Side-chain swaps in an antibody Fv against a bacterial DUF1064 protein

The target is a bacterial DUF1064 domain-containing protein: MNKTEARYQSEVLEPAVAAGTYRSARFEAVKLRLADRTFYTPDFQVVNDETGEIELHEVKGYWEDDARVKIKVAAAQFPEFRFIAVQHKKGEWIREAF

The starting Fv, numbered sequentially along each chain: VH: QVQLQESGPGLVKPSETLSLTCTVSGFSVSNFSNHWVRQAPGKGLEWLGVIRYNGRTNYNTPFTSRLTISVDTSKNQFSLKLSSVTAADTAVYYCARENPFPLDHWGQGTLVTVSS VL: EIVLTQSPDFQSVTPKEKVTITCRASQSIRKSLHWYQQKPDQSPKLLIKHASILHSGIPSRFSGSGSGTDFTLTINSLEAEDAATYYCQQPRFGPWTFGQGTKLEIK

Predicted structure:
Amino acid sequence: MNKTEARYQSEVLEPAVAAGTYRSARFEAVKLRLADRTFYTPDFQVVNDETGEIELHEVKGYWEDDARVKIKVAAAQFPEFRFIAVQHKKGEWIREAF
Amino acid sequence: QVQLQESGPGLVKPSETLSLTCTVSGFSVSNFSNHWVRQAPGKGLEWLGVIRYNGRTNYNTPFTSRLTISVDTSKNQFSLKLSSVTAADTAVYYCARENPFPLDHWGQGTLVTVSS
Amino acid sequence: EIVLTQSPDFQSVTPKEKVTITCRASQSIRKSLHWYQQKPDQSPKLLIKHASILHSGIPSRFSGSGSGTDFTLTINSLEAEDAATYYCQQPRFGPWTFGQGTKLEIK
């Protein structure tokens, strides 16, 4: 777990689980096979009590071009999950849903 | 710089439909859950409803038959329609962004008066 | 529906004093409680999230505490610009609800 992922866990995920808004949040709980010998492990699996959805959260320090492609491919293959990328900028967490 | 701005008619006749639009900038409307809250003159805050980032809506119980919240991602806007209005619907209407759960940014509000 | 009851409804306060505002939920909302400040003729502004976490840019004289049903907002050394109405709000159970508000005036 890197520094940015740990910050997201402590500032967003842990408070949300303690509040009961998220039922659970687990680090690297899901490994997805995108293609032969190609895998993607989202940073966090989140069970969202408000929506009833399983969300997969990816924490980014900055965006590389291939990172967004991988998330889009995963979102198309696994419609049962909600894919969300988050980035910390200027004191707030920016969200992008796929 | 995150901004939300309400727009729409300030005067609506009784029994007609109140229609407001919230234009957002500094974020994509489809990446956050977005809310409508109103405040009657001299009164407290009343939650109306939400359109979530997944497109689902939830409305406060008294409004379920009259309220529609929708999104237009191409214009980066979400909207409110409240049908069959009465004088009791006179209020300042706010749009607000949820991130992830508290409402961290609010519009300036727009006063809507329901009068003949 | 979760009812949030604030106390007091109104308080006249002297600068530099400690001010305490309470919010009681009709059933447990754990730590799913947020505090907002609304100055006259302005939009609400987020102060405290998740009962006790200070929002970015909010002065450290503001603090929040509580869990379950009983919550407190504290202003440790009141300043003149803190004259406002304060609202608690819960998003744990739909519909979302606000407390009735606590108005603080100076003097």

All structures and outcomes here are computed predictions, with no experimental check.

The first variant, VH F32W with VL H50I, likely binds neither tighter nor looser than the start. The larger VH ring keeps its contact with target R95 and also reaches I94, while the VL isoleucine sits against target P15 as the histidine did. Elsewhere, VH Y53 picks up target R95 and VL R92 loses its salt bridge to target D49, so gains and losses may cancel. The start remains the parent, meaning the best design so far.

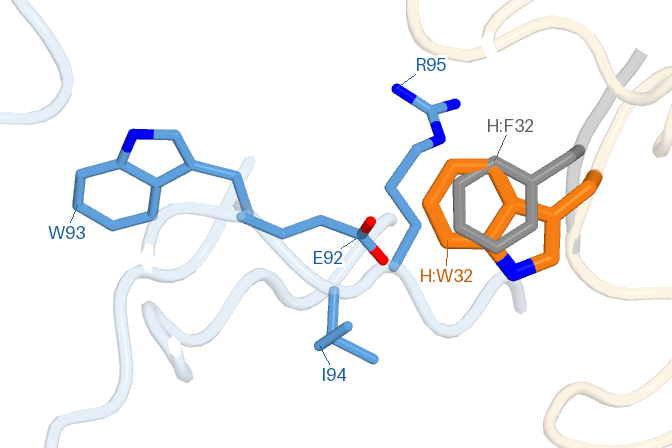
VH F32W near target E92, W93, I94 and R95, with the old side chain gray, the new one orange and target residues blue. Only one of the repeated predictions is pictured each time, with dashes for its possible hydrogen bonds; the description keeps to bonds found in a majority of the models.

Once VL R30K and VL P91G are made, the Fv is predicted to grip the target far more tightly. The lysine rests on target A19 just as the arginine did, and the glycine gives up a faint touch on target E50, so local contacts don't explain it. Glycine may let CDR-L3 relax and the Fv settle differently: VH N31 and F32 now lie against target I94, and VH N31 pairs backbone to backbone with target R95. Both swaps go into the new parent.

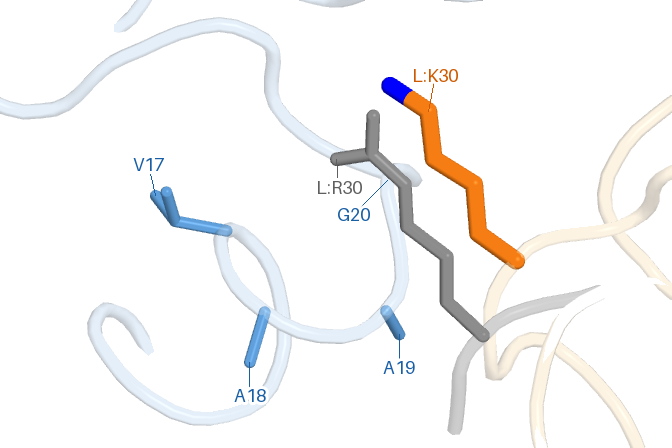
VL R30K beside target V17, A18, A19 and G20.

VH R97K with VL S32V makes predicted binding stronger. The lysine preserves the CDR-H3 salt bridge to target E92. In CDR-L1, the serine only grazed target A19 and T21, whereas valine settles onto target G20, whose exposed backbone can suit a small nonpolar group. VH F27 also comes against target K89, K90 and E92, though VL K30 eases off target A19. Neither swap can be credited alone, and both are carried forward.

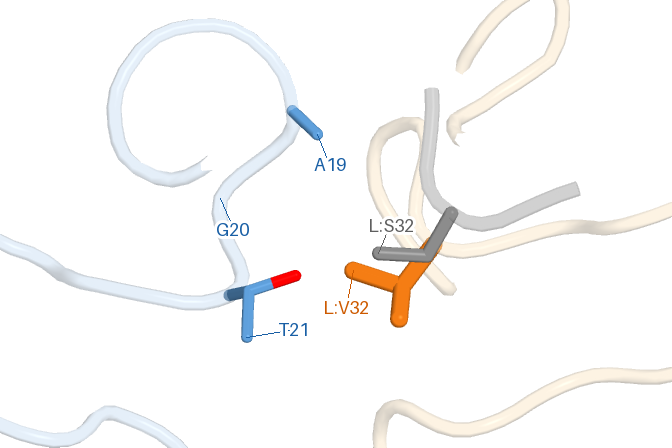
VL S32V beside target A19, G20 and T21.

With VH Y53N and VL I53V, the complex is expected to be far less stable. The CDR-H2 tyrosine lies across target I84, R95 and A97, but the shorter asparagine reaches only A97, and VH F27 comes away from target K89, K90 and E92. VL 53 merely brushes target P15 either way, which makes the missing aromatic ring the likelier cause. The parent stays.

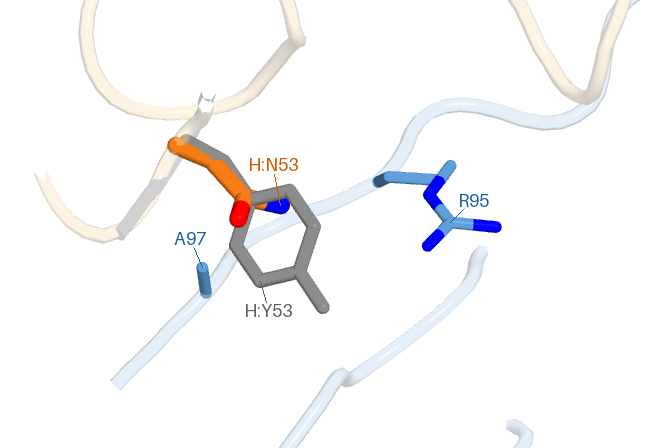
VH Y53N near target R95 and A97, with the parent laid onto the variant's pose.

VH P100F with VL V32K likely makes a much looser binder. That is despite new contacts: the CDR-H3 proline meets only target V12, while phenylalanine adds Y8, W93 and R95. The lysine trades valine's packing on target G20 for a hydrogen bond to that backbone, contact with target T21 and a salt bridge to target D49. VH F101 does lose target A16, so the extra bulk may disturb the fit, but the contacts offer no clear explanation. Neither swap is kept.

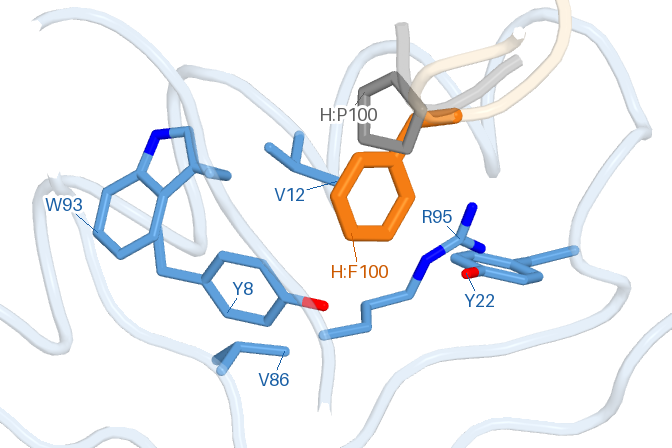
VH P100F among target Y8, V12, Y22, V86, W93 and R95.

After VL K31S and VL R92Y, the modelled grip is far looser than the parent's. In the parent, VL K31 lies against target A19 and shares a backbone hydrogen bond with it, while VL R92 pairs with target D49. The variant can't be placed reliably, so its contacts are unknown. Tyrosine can't form that salt bridge, and removing positive charge near an acidic loop is a plausible cost. The parent is unchanged.

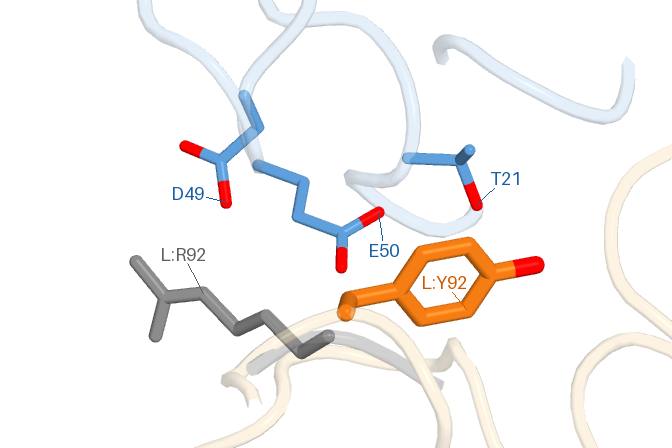
VL R92Y near target T21, D49 and E50, with the variant laid onto the parent's pose.

VL I53W plus VL R92M makes computed binding much weaker, again with no trustworthy binding geometry. Tryptophan adds bulk where CDR-L2 just skims target P15, and methionine keeps much of arginine's length without the charge that pairs with target D49. Both neutral replacements of VL R92 accompany large losses, which suggests the charge matters, although neither was made alone. These swaps are dropped.

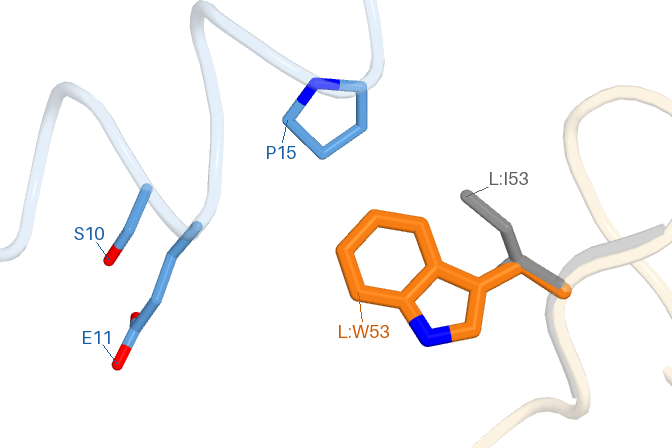
VL I53W near target S10, E11 and P15, with the variant laid onto the parent's pose.

If the Fv takes on VH R56I and VL K31H, the complex is predicted to be far less stable. The histidine keeps both the packing and the backbone hydrogen bond at target A19, so suspicion falls on CDR-H2. There, isoleucine removes an unfavorable approach to target R82 but also the salt bridge to target E53, and VH R52 loses its bridge to target E50. The lost attraction seems to outweigh the relieved repulsion, and the parent stands.

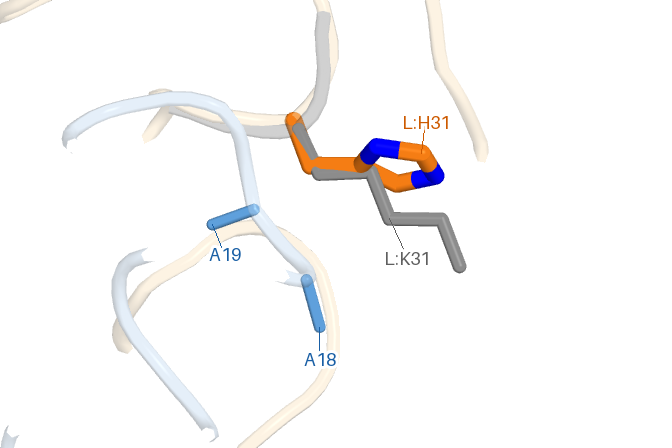
VL K31H beside target A18 and A19.

VH R52Y with VL H50R likely gives a far looser binder. The first swap removes the charge that pairs with target E50, and the second puts a long, charged side chain where histidine rests on the small, nonpolar target A19. Either could hurt, and with no dependable placement of the variant they can't be told apart. Neither goes forward.

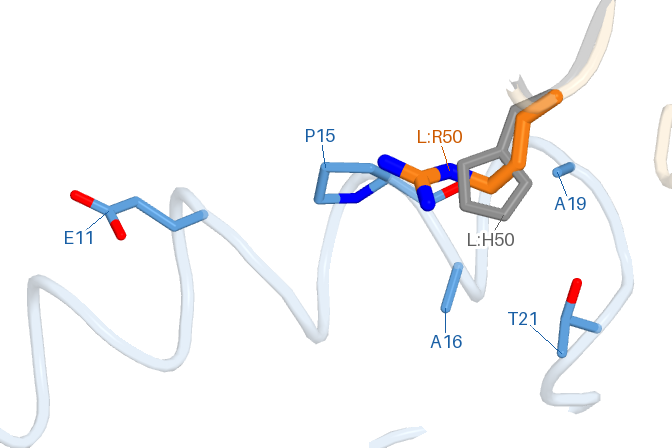
VL H50R near target E11, P15, A16, A19 and T21, with the variant laid onto the parent's pose.

Once VH P100E and VH F101L are in, the Fv is expected to hold the target much more loosely. The parent's CDR-H3 covers a largely nonpolar patch, with proline on target V12 and phenylalanine on target V12, A16, T21 and Y22. The variant's position is uncertain, but glutamate would probably be costly to bury there, and leucine offers less surface than the ring. The parent is retained.

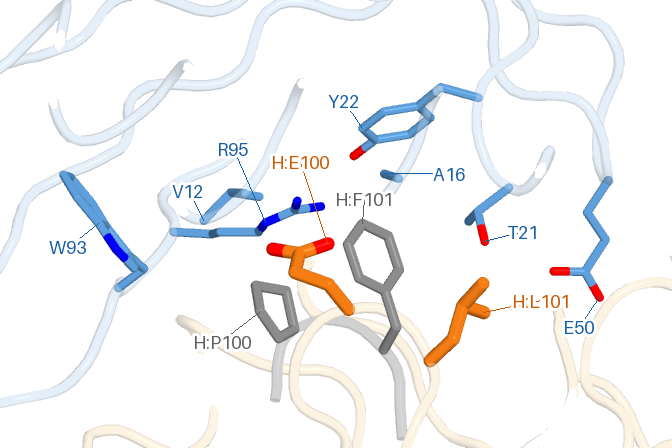
VH P100E and F101L near target V12, A16, T21, Y22, E50, W93 and R95, with the variant laid onto the parent's pose.

VH S30I with VL K30H makes predicted binding far weaker. VH 30 hardly reaches target R95 as either serine or isoleucine. VL K30, however, lies on target G20 and forms a salt bridge to target D49, while the shorter, mostly neutral histidine only grazes target A19 and G20. That again points to positive charge near target D49, and the parent stays.

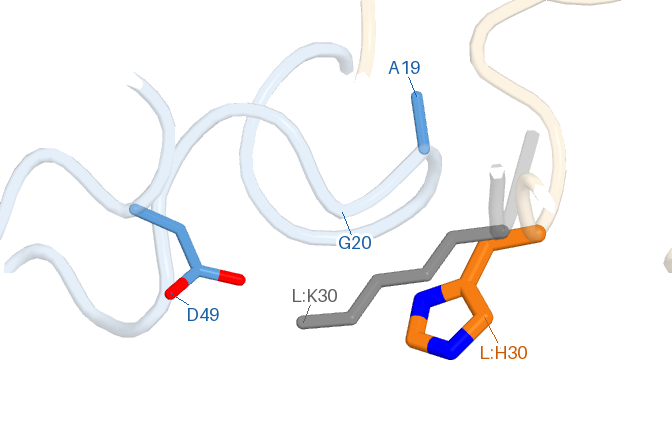
VL K30H near target A19, G20 and D49.

Given VH N54D and VL G94S, the modelled complex is more stable. The contacts don't say why: before and after, VH 54 only brushes target A97 and VL 94 only brushes target E50. The salt bridge from VH R52 to target E50 even disappears, suggesting that this pairing is dispensable. This variant becomes the parent.

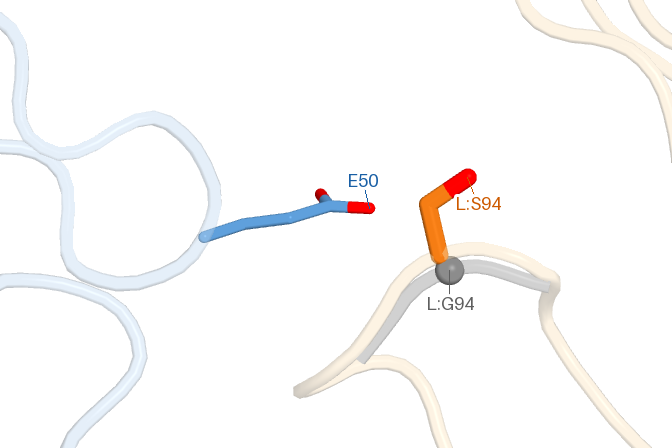
VL G94S beside target E50.

VH P100F with VH F101K likely leaves the binder neither tighter nor looser. The new phenylalanine extends from target V12 to W93 and R95. The lysine keeps target T21 and gains a salt bridge to E50, but gives up A16 and Y22, and VH F27 slips off target K89, K90 and E92. It looks like an even trade, so the parent is kept.

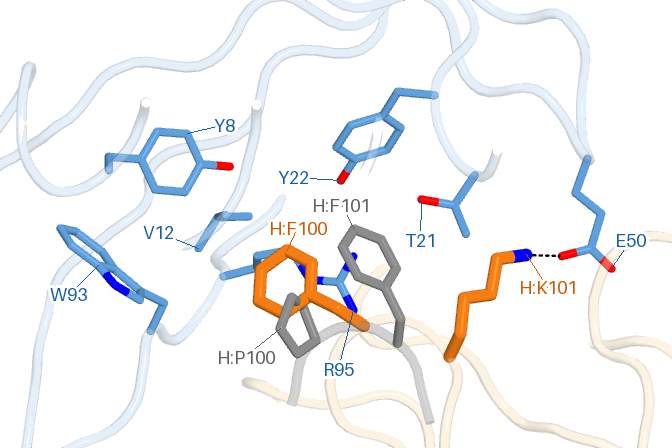
VH P100F and F101K among target Y8, V12, T21, Y22, E50, W93 and R95.

With VH N31Y and VH P100F made, the predicted grip is about as tight as the parent's. The tyrosine stays on target I94 and hydrogen bonds to target K89, but the backbone pairing with target R95 goes. Phenylalanine again spans target Y8, V12, W93 and R95, while VH Y53 and VL H50 lose hydrogen bonds and VL V32 leaves target G20. Neither swap is adopted. Since VH P100F is tolerated in two pairings, the earlier large loss more likely came from VL V32K or that combination.

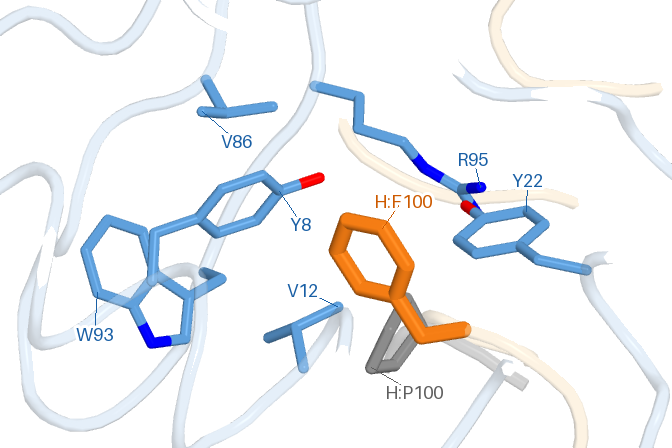
VH P100F among target Y8, V12, Y22, V86, W93 and R95.

VH F32E with VL G91N makes computed binding much weaker. The CDR-H1 phenylalanine lies against target E92 and I94, whereas glutamate shifts to target R95, and VH F27 loses target K89, K90 and E92. An acid probably suits neither the nonpolar I94 nor the acidic E92 of the target, while tryptophan was tolerated here. VL 91 barely reaches target E50 either way, though losing glycine's flexibility may also contribute. The parent stands.

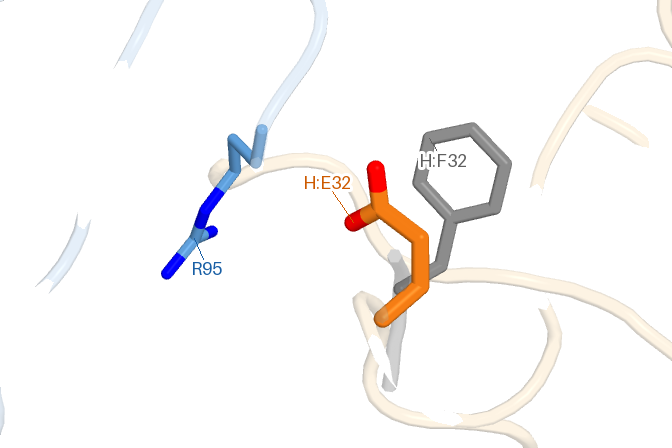
VH F32E near target R95, with the parent laid onto the variant's pose.

The best design carries VH N54D and R97K with VL R30K, S32V, P91G and G94S, and is predicted to bind far more tightly than the start, through a confidently modelled interface: VH: QVQLQESGPGLVKPSETLSLTCTVSGFSVSNFSNHWVRQAPGKGLEWLGVIRYDGRTNYNTPFTSRLTISVDTSKNQFSLKLSSVTAADTAVYYCAKENPFPLDHWGQGTLVTVSS VL: EIVLTQSPDFQSVTPKEKVTITCRASQSIKKVLHWYQQKPDQSPKLLIKHASILHSGIPSRFSGSGSGTDFTLTINSLEAEDAATYYCQQGRFSPWTFGQGTKLEIK

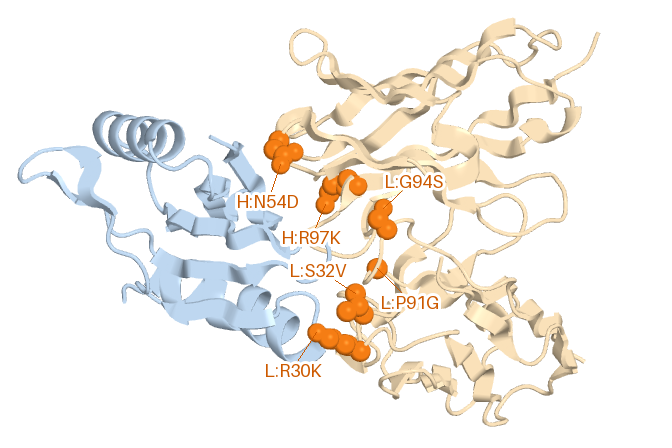
The whole final complex, with the target pale blue, the Fv pale orange and side chains that differ from the start as orange spheres.

Against this target, the predictions favor aromatic packing on the strands: VH F27 and F32 around target E92 and I94, and VH Y53 across target I84, R95 and A97. VH N31 and N99 add hydrogen bonds to the strand backbone. Over the target's helix and adjoining loop, from V12 to Y22, they favor nonpolar CDR-H3 residues with a ring at VH 100 or 101, plus a compact valine at VL 32, with VL K31 and H50 against target A19.

They also favor positive charges facing the target's acids: VL K30 and R92 at target D49, VH R56 at target E53, and VH K97 at target E92. VL G91, VL S94 and VH D54 are worth keeping despite making little contact. The swaps to avoid are those that neutralize these charges, remove the ring at VH 32 or 53, or put a charge at VH 100 or VL 32. Every variant changes two residues, so each single-position preference is an inference, and extra contacts alone are a poor guide to predicted binding.